# Mutating a minibinder against rhythmically expressed gene 2 protein

The target was rhythmically expressed gene 2 protein from Polyphaga, possibly a single domain of it.

Target sequence: MNLSAIRLVTFDVTGTLLKLRSAPGQQYGEIGAMYGVVADNNLLNKNFKNQFKRMVKEEPNFGLKSGLGWESWWKTVIRETFKASKFQLKDEKLDRIADHLLEMYKTSACWQHAYGVPGILSYIRNKKIPMGVISNFDPRLEAILINTKLKHYFEFLLTSYENGFEKPDKRIFDLALEKSNLTNLKPEECLHIGDKPHLDYAAAKNAGWNAFVINDGDFKSFKEKYPELNQEHYFSSAYQLHITFLRNSGDKLSTAEQDLN

Starting binder sequence: SMSYKEAVDRSRKFLRDYNVKRGMSEEQADRLFRISLSYSKSGAAKFFRNIAENIKENGELKEEDEELLDLLIKMIESGESD

A model of the two together, with the target as the first chain:
């Protein structure tokens, strides 16, 4: 419940450190309009979800193993999303829209901090505990963390694409031990924080790590689906987790930490 | 010769007018222009090439506006945006 025995903290990104400012269908619709494509954003969002699910299944880890590559992977998601929304668009126009979206998703125009994130990261750093990132993500992650002003908190970033393993594979957690450069680091001295019970909590626990969940969803609903989820490891926000760390250590929330949020 | 700031301002006005004619608000058009300039140098240059090609395919890109966008692209690639 506190950091006293922890020598490494890692975070997931999407849904944990960062949230999208708008749903993909909204963002796709906005960019499509620049190229003369008038679309139903709700339909685009539904079709995005379907195409994303399909591509995750058919071409795991952004097409790494097949050699498709993450750029072509995402361009396929984008093109098929517009095609499934019944647009007869020339391939050239679809490619221009896809090029634009690939660049835009590297910027803070698409991403915002999840509630309480800068404050808790500053707190953990002030405790002298090194931090890292473990994320099922393409190589744009470093640029995203730089552009959202979070990169400087982390000693390492492990993306699934660049490292060949994705959560829930234990090997990505084993690699984090190596990348930490900490002498005699043991799994039970590590804490992984993410928003997904399967990919973050269960996966980290299966690797022998400690794990917390940050998710504003309904705990009872998660507990029914994931019975091993401990309520004491579940927090509605990074702010709530930060306050819990302060309470358990006797520390007080500093004005600097609160102002970061 | 035209400064980087002047090339940006003229390109913004051109693209705003073009997008507003197609139903986009001025605020949305200017926001998307600003975001597009914030990409990497190669990303911003690619965006302006792609949008110029799209407008030209519609028969709606005058030579002077094409020259303006080409100039902005070259300035971005040369690092004058720094």
């Amino acid at each position: 419940m506190n950091l006293s025995a922890i020598r490494l903290v890692t975070f997931d990104v999407t849904g944990t450190l960062l949230k999208l400012r708008s749903a993909p269908g909204q963002q796709y619709g906005e960019i499509g309009a620049m190229y003369g494509v008038v679309a139903d954003n709700n339909l685009l969002n539904k079709n995005f979800k379907n195409q994303f699910k399909r591509m995750v299944k058919e071409e795991p880890n952004f097409g790494l193993k097949s050699g498709l590559g993450w750029e072509s992977w995402w361009k396929t998601v984008i093109r098929e999303t517009f095609k499934a929304s019944k647009f007869q668009l020339k391939d050239e126009k679809l490619d221009r829209i896809a090029d634009h979206l690939l660049e835009m998703y590297k910027t803070s125009a698409c991403w915002q901090h999840a509630y309480g994130v800068p404050g808790i990261l500053s707190y953990i750093r002030n405790k002298k505990i090194p931090m890292g990132v473990i994320s099922n993500f393409d190589p744009r992650l470093e640029a995203i963390l730089i552009n959202t002003k979070l990169k400087h908190y982390f000693e390492f970033l492990l993306t699934s694409y660049e490292n060949g393993f994705e959560k829930p594979d234990k090997r990505i957690f084993d690699l984090a031990l190596e990348k930490s450069n900490l002498t005699n680091l043991k799994p039970e001295e590590c804490l992984h924080i993410g928003d997904k019970p399967h990919l973050d909590y269960a996966a980290a626990k299966n690797a022998g790590w400690n794990a917390f969940v940050i998710n504003d969803g309904d705990f009872k609903s998660f507990k029914e689906k994931y019975p091993e989820l401990n309520q004491e490891h579940y927090f509605s926000s990074a702010y709530q987790l930060h306050i819990t760390f302060l309470r358990n250590s006797g520390d007080k929330l500093s004005t600097a930490e609160q102002d970061l949020n | 010769s035209m400064s980087y700031k002047e090339a940006v301002d003229r390109s913004r006005k051109f693209l705003r007018d073009y997008n507003v004619k197609r139903g986009m608000s001025e605020e949305q058009a200017d926001r998307l222009f600003r975001i597009s300039l914030s990409y990497s140098k190669s990303g911003a240059a690619k965006f302006f090439r792609n949008i110029a090609e799209n407008i030209k395919e519609n028969g709606e890109l005058k030579e002077e506006d094409e020259e303006l966008l080409d100039l902005l692209i070259k300035m971005i690639e040369s690092g004058e945006s720094d």

All structures and effects were computed rather than measured, with each outcome drawn from comparing how a predictive model rated the interfaces.

## Candidate 1: leucine 32 to methionine, isoleucine 51 to valine

Mutating the binder's leucine 32 to methionine and isoleucine 51 to valine gave a candidate that ranked lower than the starting design. In helix 2, Leu32 had rested against the target's Glu30 and Met34, and the longer methionine also reached Ile31 and Met104. In helix 3, the smaller valine kept Ile51's contact with the target's Tyr35. Wider contact did not bring a better result, and neither mutation could be blamed individually. The starting design remained the running best.

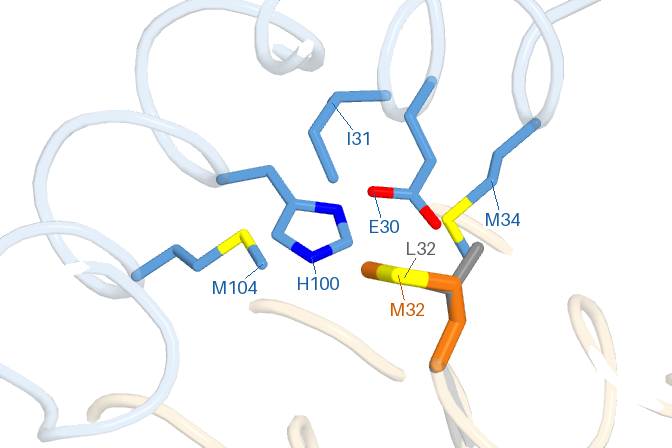
Leucine 32 to methionine near the target's Glu30, Ile31, Met34 and Met104, with the old side chain gray, the new one orange and target residues blue. Throughout, dashed lines are the polar contacts of just the one model drawn; some don't hold up in repeat predictions, and the text doesn't count them.

## Candidate 2: tyrosine 39 to methionine, asparagine 50 to glycine

With tyrosine 39 changed to methionine and asparagine 50 to glycine, the binder was far less likely to bind, by the model. Tyr39, in helix 2, had hydrogen-bonded to the target's His100 and lain against it and Glu103, Met104 and Thr107. Asn50, in helix 3, had touched the target's Arg96 and hydrogen-bonded to Asp99. The candidate could not be placed reliably on the target. Glycine tends to loosen helices, which may have contributed, but the two effects were inseparable. Both mutations were dropped.

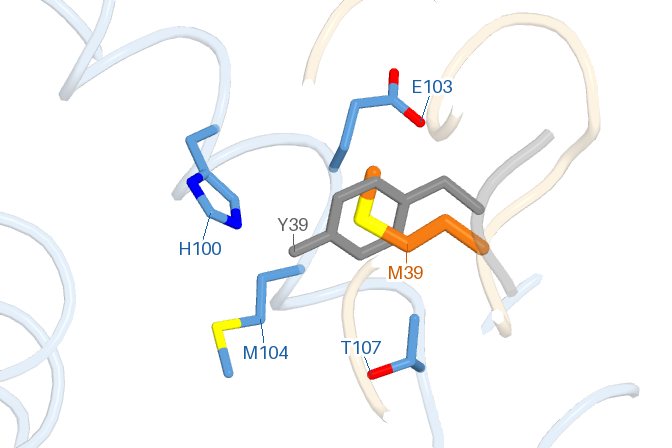
Tyrosine 39 to methionine, with the target's His100, Glu103, Met104 and Thr107.

## Candidate 3: glutamine 28 to methionine, phenylalanine 47 to glutamate

Changing glutamine 28 to methionine and phenylalanine 47 to glutamate was computed to be strongly unfavorable. Gln28, in helix 2, had only grazed the target's Glu30, whereas Phe47, in helix 3, had nestled against the target's Met34 and His100. No dependable bound arrangement emerged. Replacing an aromatic ring with a charge that is costly to bury was a plausible cause, although this pair could not establish it. The running best was unchanged.

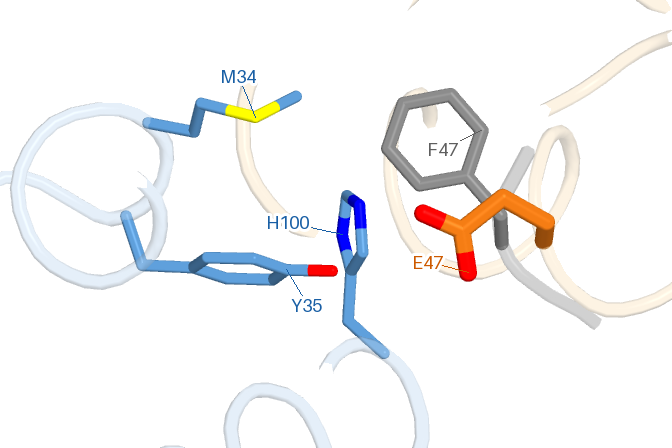
Phenylalanine 47 to glutamate, with the target's Met34, Tyr35 and His100.

## Candidate 4: isoleucine 35 to phenylalanine, glutamate 57 to tyrosine

The candidate carrying isoleucine 35 to phenylalanine and glutamate 57 to tyrosine ranked far lower. Ile35, in helix 2, had fitted against the target's Met104 and Ala109. Glu57, in helix 3, had formed a salt bridge with the target's Arg96 while lying near the like-charged Glu92. The model was unsure where the mutant would sit. Crowding at position 35, loss of the salt bridge, or both might have been responsible. Neither mutation was kept.

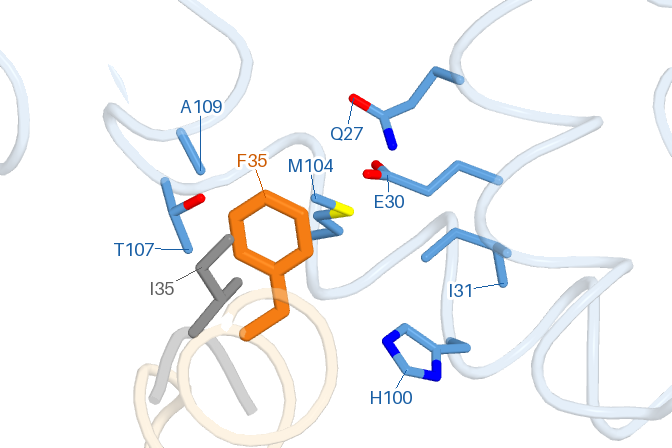
Isoleucine 35 to phenylalanine, laid onto the earlier design's pose, with target residues including Met104, Thr107 and Ala109.

## Candidate 5: isoleucine 35 to tryptophan

Predicted affinity decreased sharply when isoleucine 35 was mutated to tryptophan alone. The isoleucine's fit against the target's Met104 and Ala109 gave way to a complex with no trustworthy orientation. Tryptophan is also hydrophobic but much bulkier, so the likely problem was space, a reading consistent with the phenylalanine candidate. Ile35 stayed.

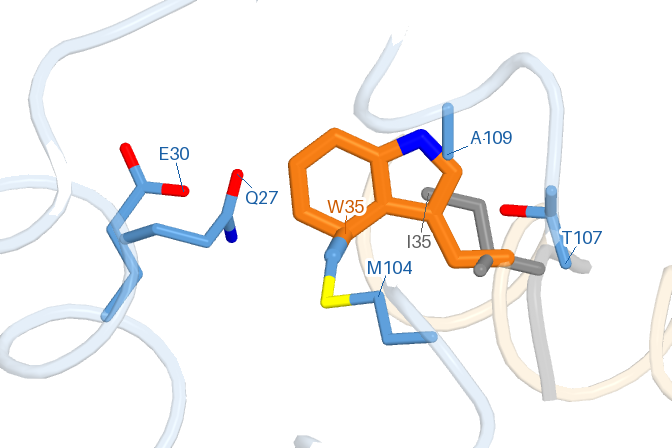
Isoleucine 35 to tryptophan, with the target's Gln27, Glu30, Met104, Thr107 and Ala109.

## Candidate 6: serine 36 to threonine

Serine 36 to threonine made the binder rank higher. In helix 2, the serine had brushed the target's His100, and threonine lightly touched both His100 and Met34. Nearby, the binder's Phe47 exchanged its contact with the target's Met34 for contacts with Asp99 and Glu103, while the binder's Asn50 lost its hydrogen bond to Asp99. Threonine retains a hydroxyl and adds a methyl group, which may have filled a small gap and resettled the surrounding side chains. This candidate became the running best.

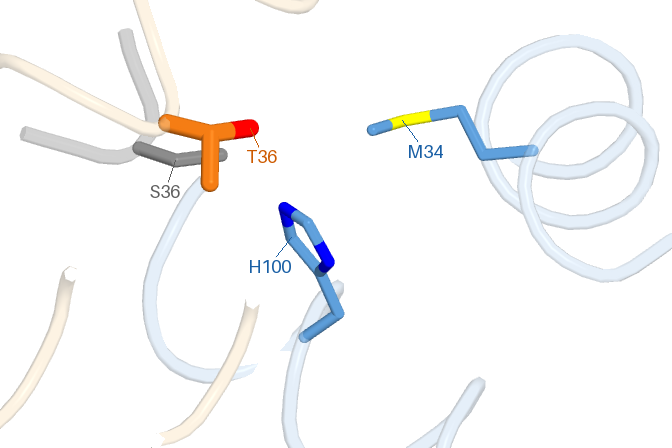
Serine 36 to threonine, with the target's Met34 and His100.

## Candidate 7: leucine 32 to glutamate

Mutating leucine 32 to glutamate left the candidate far inferior, by the score, to the running best. Leucine had lain against the target's Glu30 and Met34, but with glutamate no convincing complex was found. A negative charge here would probably repel Glu30 and offer little to the nonpolar Met34. The mutation was discarded.

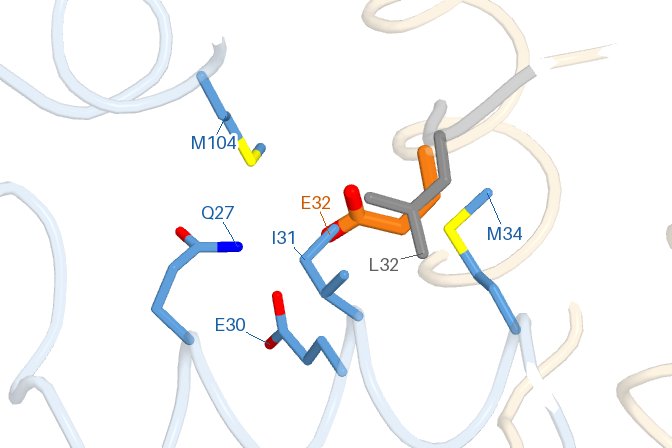
Leucine 32 to glutamate, with target residues including Glu30, Ile31 and Met34.

## Candidate 8: glutamate 53 to aspartate, asparagine 58 to proline

Glutamate 53 to aspartate, combined with asparagine 58 to proline, left the ranking essentially unchanged. Both positions lay in helix 3. Glu53 had formed a salt bridge with the target's Arg96, which the shorter aspartate only just reached. Neither residue at position 58 made lasting contact with the target. The bridge thus seemed dispensable, perhaps because the binder's Glu57 also paired with Arg96. The running best was retained.

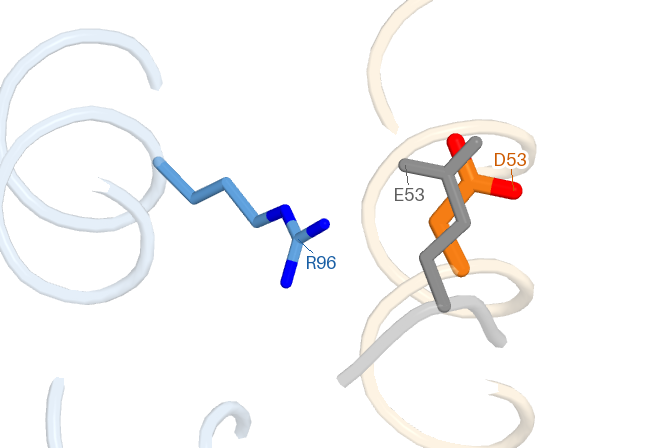
Glutamate 53 to aspartate, with the target's Arg96.

## Candidate 9: arginine 31 to alanine

The mutation of arginine 31 to alanine was computed to be unfavorable. From helix 2, Arg31 had formed a salt bridge with the target's Glu30, whereas the short, uncharged alanine did not consistently touch the target. Losing that charge pairing was the simplest explanation, and the arginine was kept.

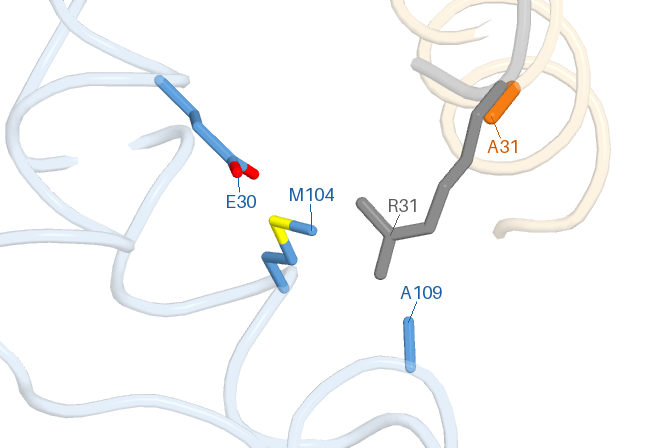
Arginine 31 to alanine, with the target's Glu30, Met104 and Ala109.

## Candidate 10: methionine 24 to valine, phenylalanine 47 to arginine

By the model, mutating methionine 24 to valine and phenylalanine 47 to arginine made binding much less likely. Met24, in a loop, had touched the target's Ala33, and Phe47 had lain against the target's Asp99, His100 and Glu103. Arginine might seem suited to those acidic neighbors, yet the candidate's placement was uncertain. Together with the glutamate candidate, this suggested that the site preferred a ring to either charge, though each test included another mutation. Neither change was carried forward.

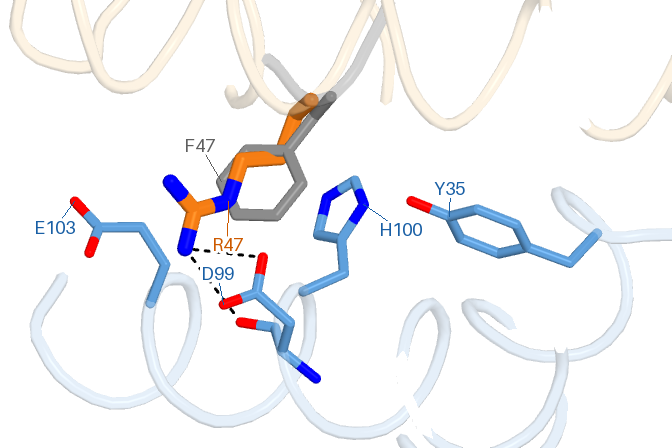
Phenylalanine 47 to arginine, with the target's Tyr35, Asp99, His100 and Glu103.

## Candidate 11: glutamate 53 to tryptophan, asparagine 54 to tryptophan

Glutamate 53 to tryptophan and asparagine 54 to tryptophan together ranked lower than the running best. Trp53 traded the salt bridge to the target's Arg96 for packing against Arg96 and Glu92. Trp54 kept the asparagine's contact with the target's Tyr35 and extended to Gly36 and Lys93. The binder's Asn50 gained a hydrogen bond to Arg96, but its Ile51 left Tyr35, and its Glu57 lost both the bridge to Arg96 and the proximity to Glu92. The large rings may have displaced useful neighbors and left Arg96 without an acidic partner. Both were rejected.

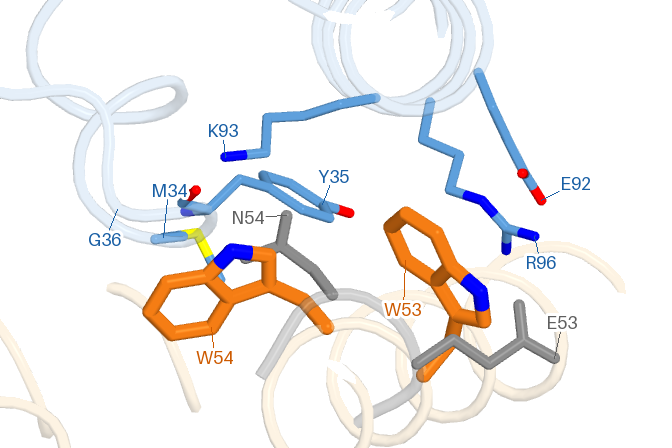
Glutamate 53 to tryptophan and asparagine 54 to tryptophan, with target residues including Tyr35, Gly36, Glu92, Lys93 and Arg96.

## Candidate 12: arginine 31 to leucine

Arginine 31 to leucine produced a large decrease in predicted affinity. Like alanine, leucine gave up the salt bridge to the target's Glu30 and found no stable contact in its place. The binder's Thr36 gained a hydrogen bond to the target's His100, and its Asn54 met the target's Arg96, apparently without compensating. The contacts did not explain why the loss was larger than with alanine. Arg31 remained.

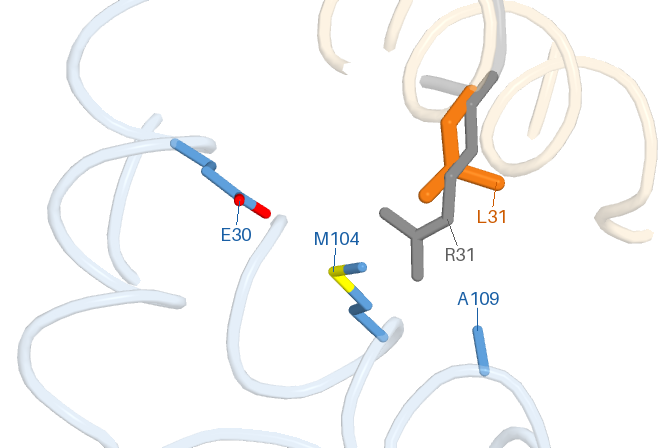
Arginine 31 to leucine, with the target's Glu30, Met104 and Ala109.

## Candidate 13: glutamine 28 to methionine

On its own, glutamine 28 to methionine ranked about level with the running best. In that design, Gln28 both touched and hydrogen-bonded to the target's Glu30, and methionine preserved only the packing. The hydrogen bond therefore appeared to matter little. This also pointed to phenylalanine 47 to glutamate as the main liability in candidate 3, although that candidate had lacked Thr36. The mutation was not adopted.

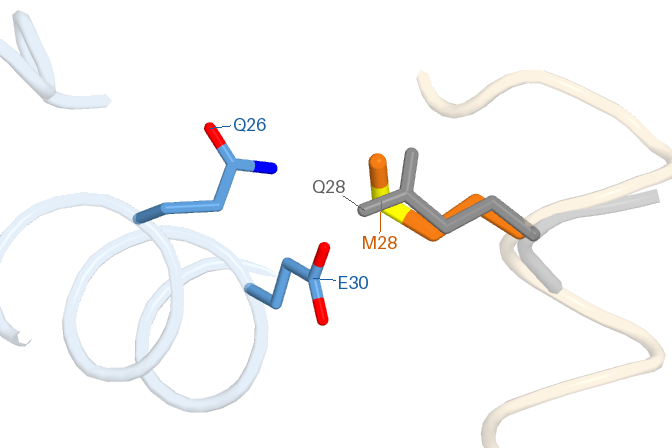
Glutamine 28 to methionine, with the target's Gln26 and Glu30.

## Candidate 14: asparagine 19 to phenylalanine, tyrosine 39 to isoleucine

Mutating asparagine 19 to phenylalanine and tyrosine 39 to isoleucine gave a candidate that was far superior by the score. In helix 1, Asn19 had skimmed the target's Ala33 and Met34, whereas phenylalanine settled against Met34. Ile39 gave up the tyrosine's hydrogen bond to the target's His100 and only lightly touched His100, Glu103, Met104 and Thr107. Meanwhile, the binder's Thr36 packed against His100 and hydrogen-bonded to it.

The new ring may have covered the nonpolar Met34 better, and the smaller residue at position 39 may have let Thr36 approach His100, but neither mutation was tested alone. Tyr39 was evidently replaceable in this setting. Both mutations were kept.

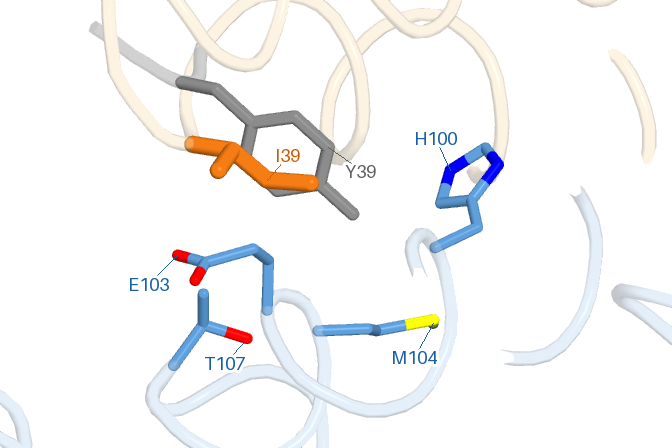
Tyrosine 39 to isoleucine, with the target's His100, Glu103, Met104 and Thr107.

## The resulting design

Candidate 14 was the best overall. It carried asparagine 19 to phenylalanine, serine 36 to threonine and tyrosine 39 to isoleucine, and it ranked far higher than the starting design, with a confidently predicted interface.

Final binder sequence: SMSYKEAVDRSRKFLRDYFVKRGMSEEQADRLFRITLSISKSGAAKFFRNIAENIKENGELKEEDEELLDLLIKMIESGESD

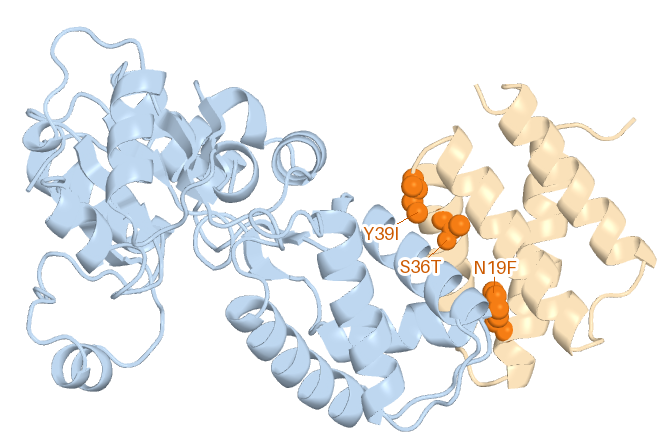
The whole final complex, with the target pale blue, the binder pale orange and the side chains that differ from the start as orange spheres.

## What this target wants from a binder

The predictions favored closely fitted nonpolar side chains: the binder's Leu32 against the target's Met34, Ile35 against Met104 and Ala109, and probably the ring of Phe47 against His100. They also favored the small, hydroxyl-bearing Thr36 beside the target's His100 and, as a pair, an aromatic residue at binder position 19 with a compact isoleucine at 39.

Among charged contacts, the binder's Arg31 facing the target's Glu30 had the clearest support. The binder's Ile51 and Asn54 lay against the target's Tyr35, and its Lys46 paired with Asp99, although their individual contributions were not isolated. An acidic partner for the target's Arg96 seemed worth retaining, even though the bridge from binder position 53 could be spared, as could the hydrogen bond from Gln28.

The predictions argued against bulky aromatics at binder position 35, paired tryptophans at 53 and 54, glutamate at 32, nonpolar replacements at 31 and, less certainly, either charge at 47. Complementary size and chemistry appeared to matter more than simply reaching more of the target.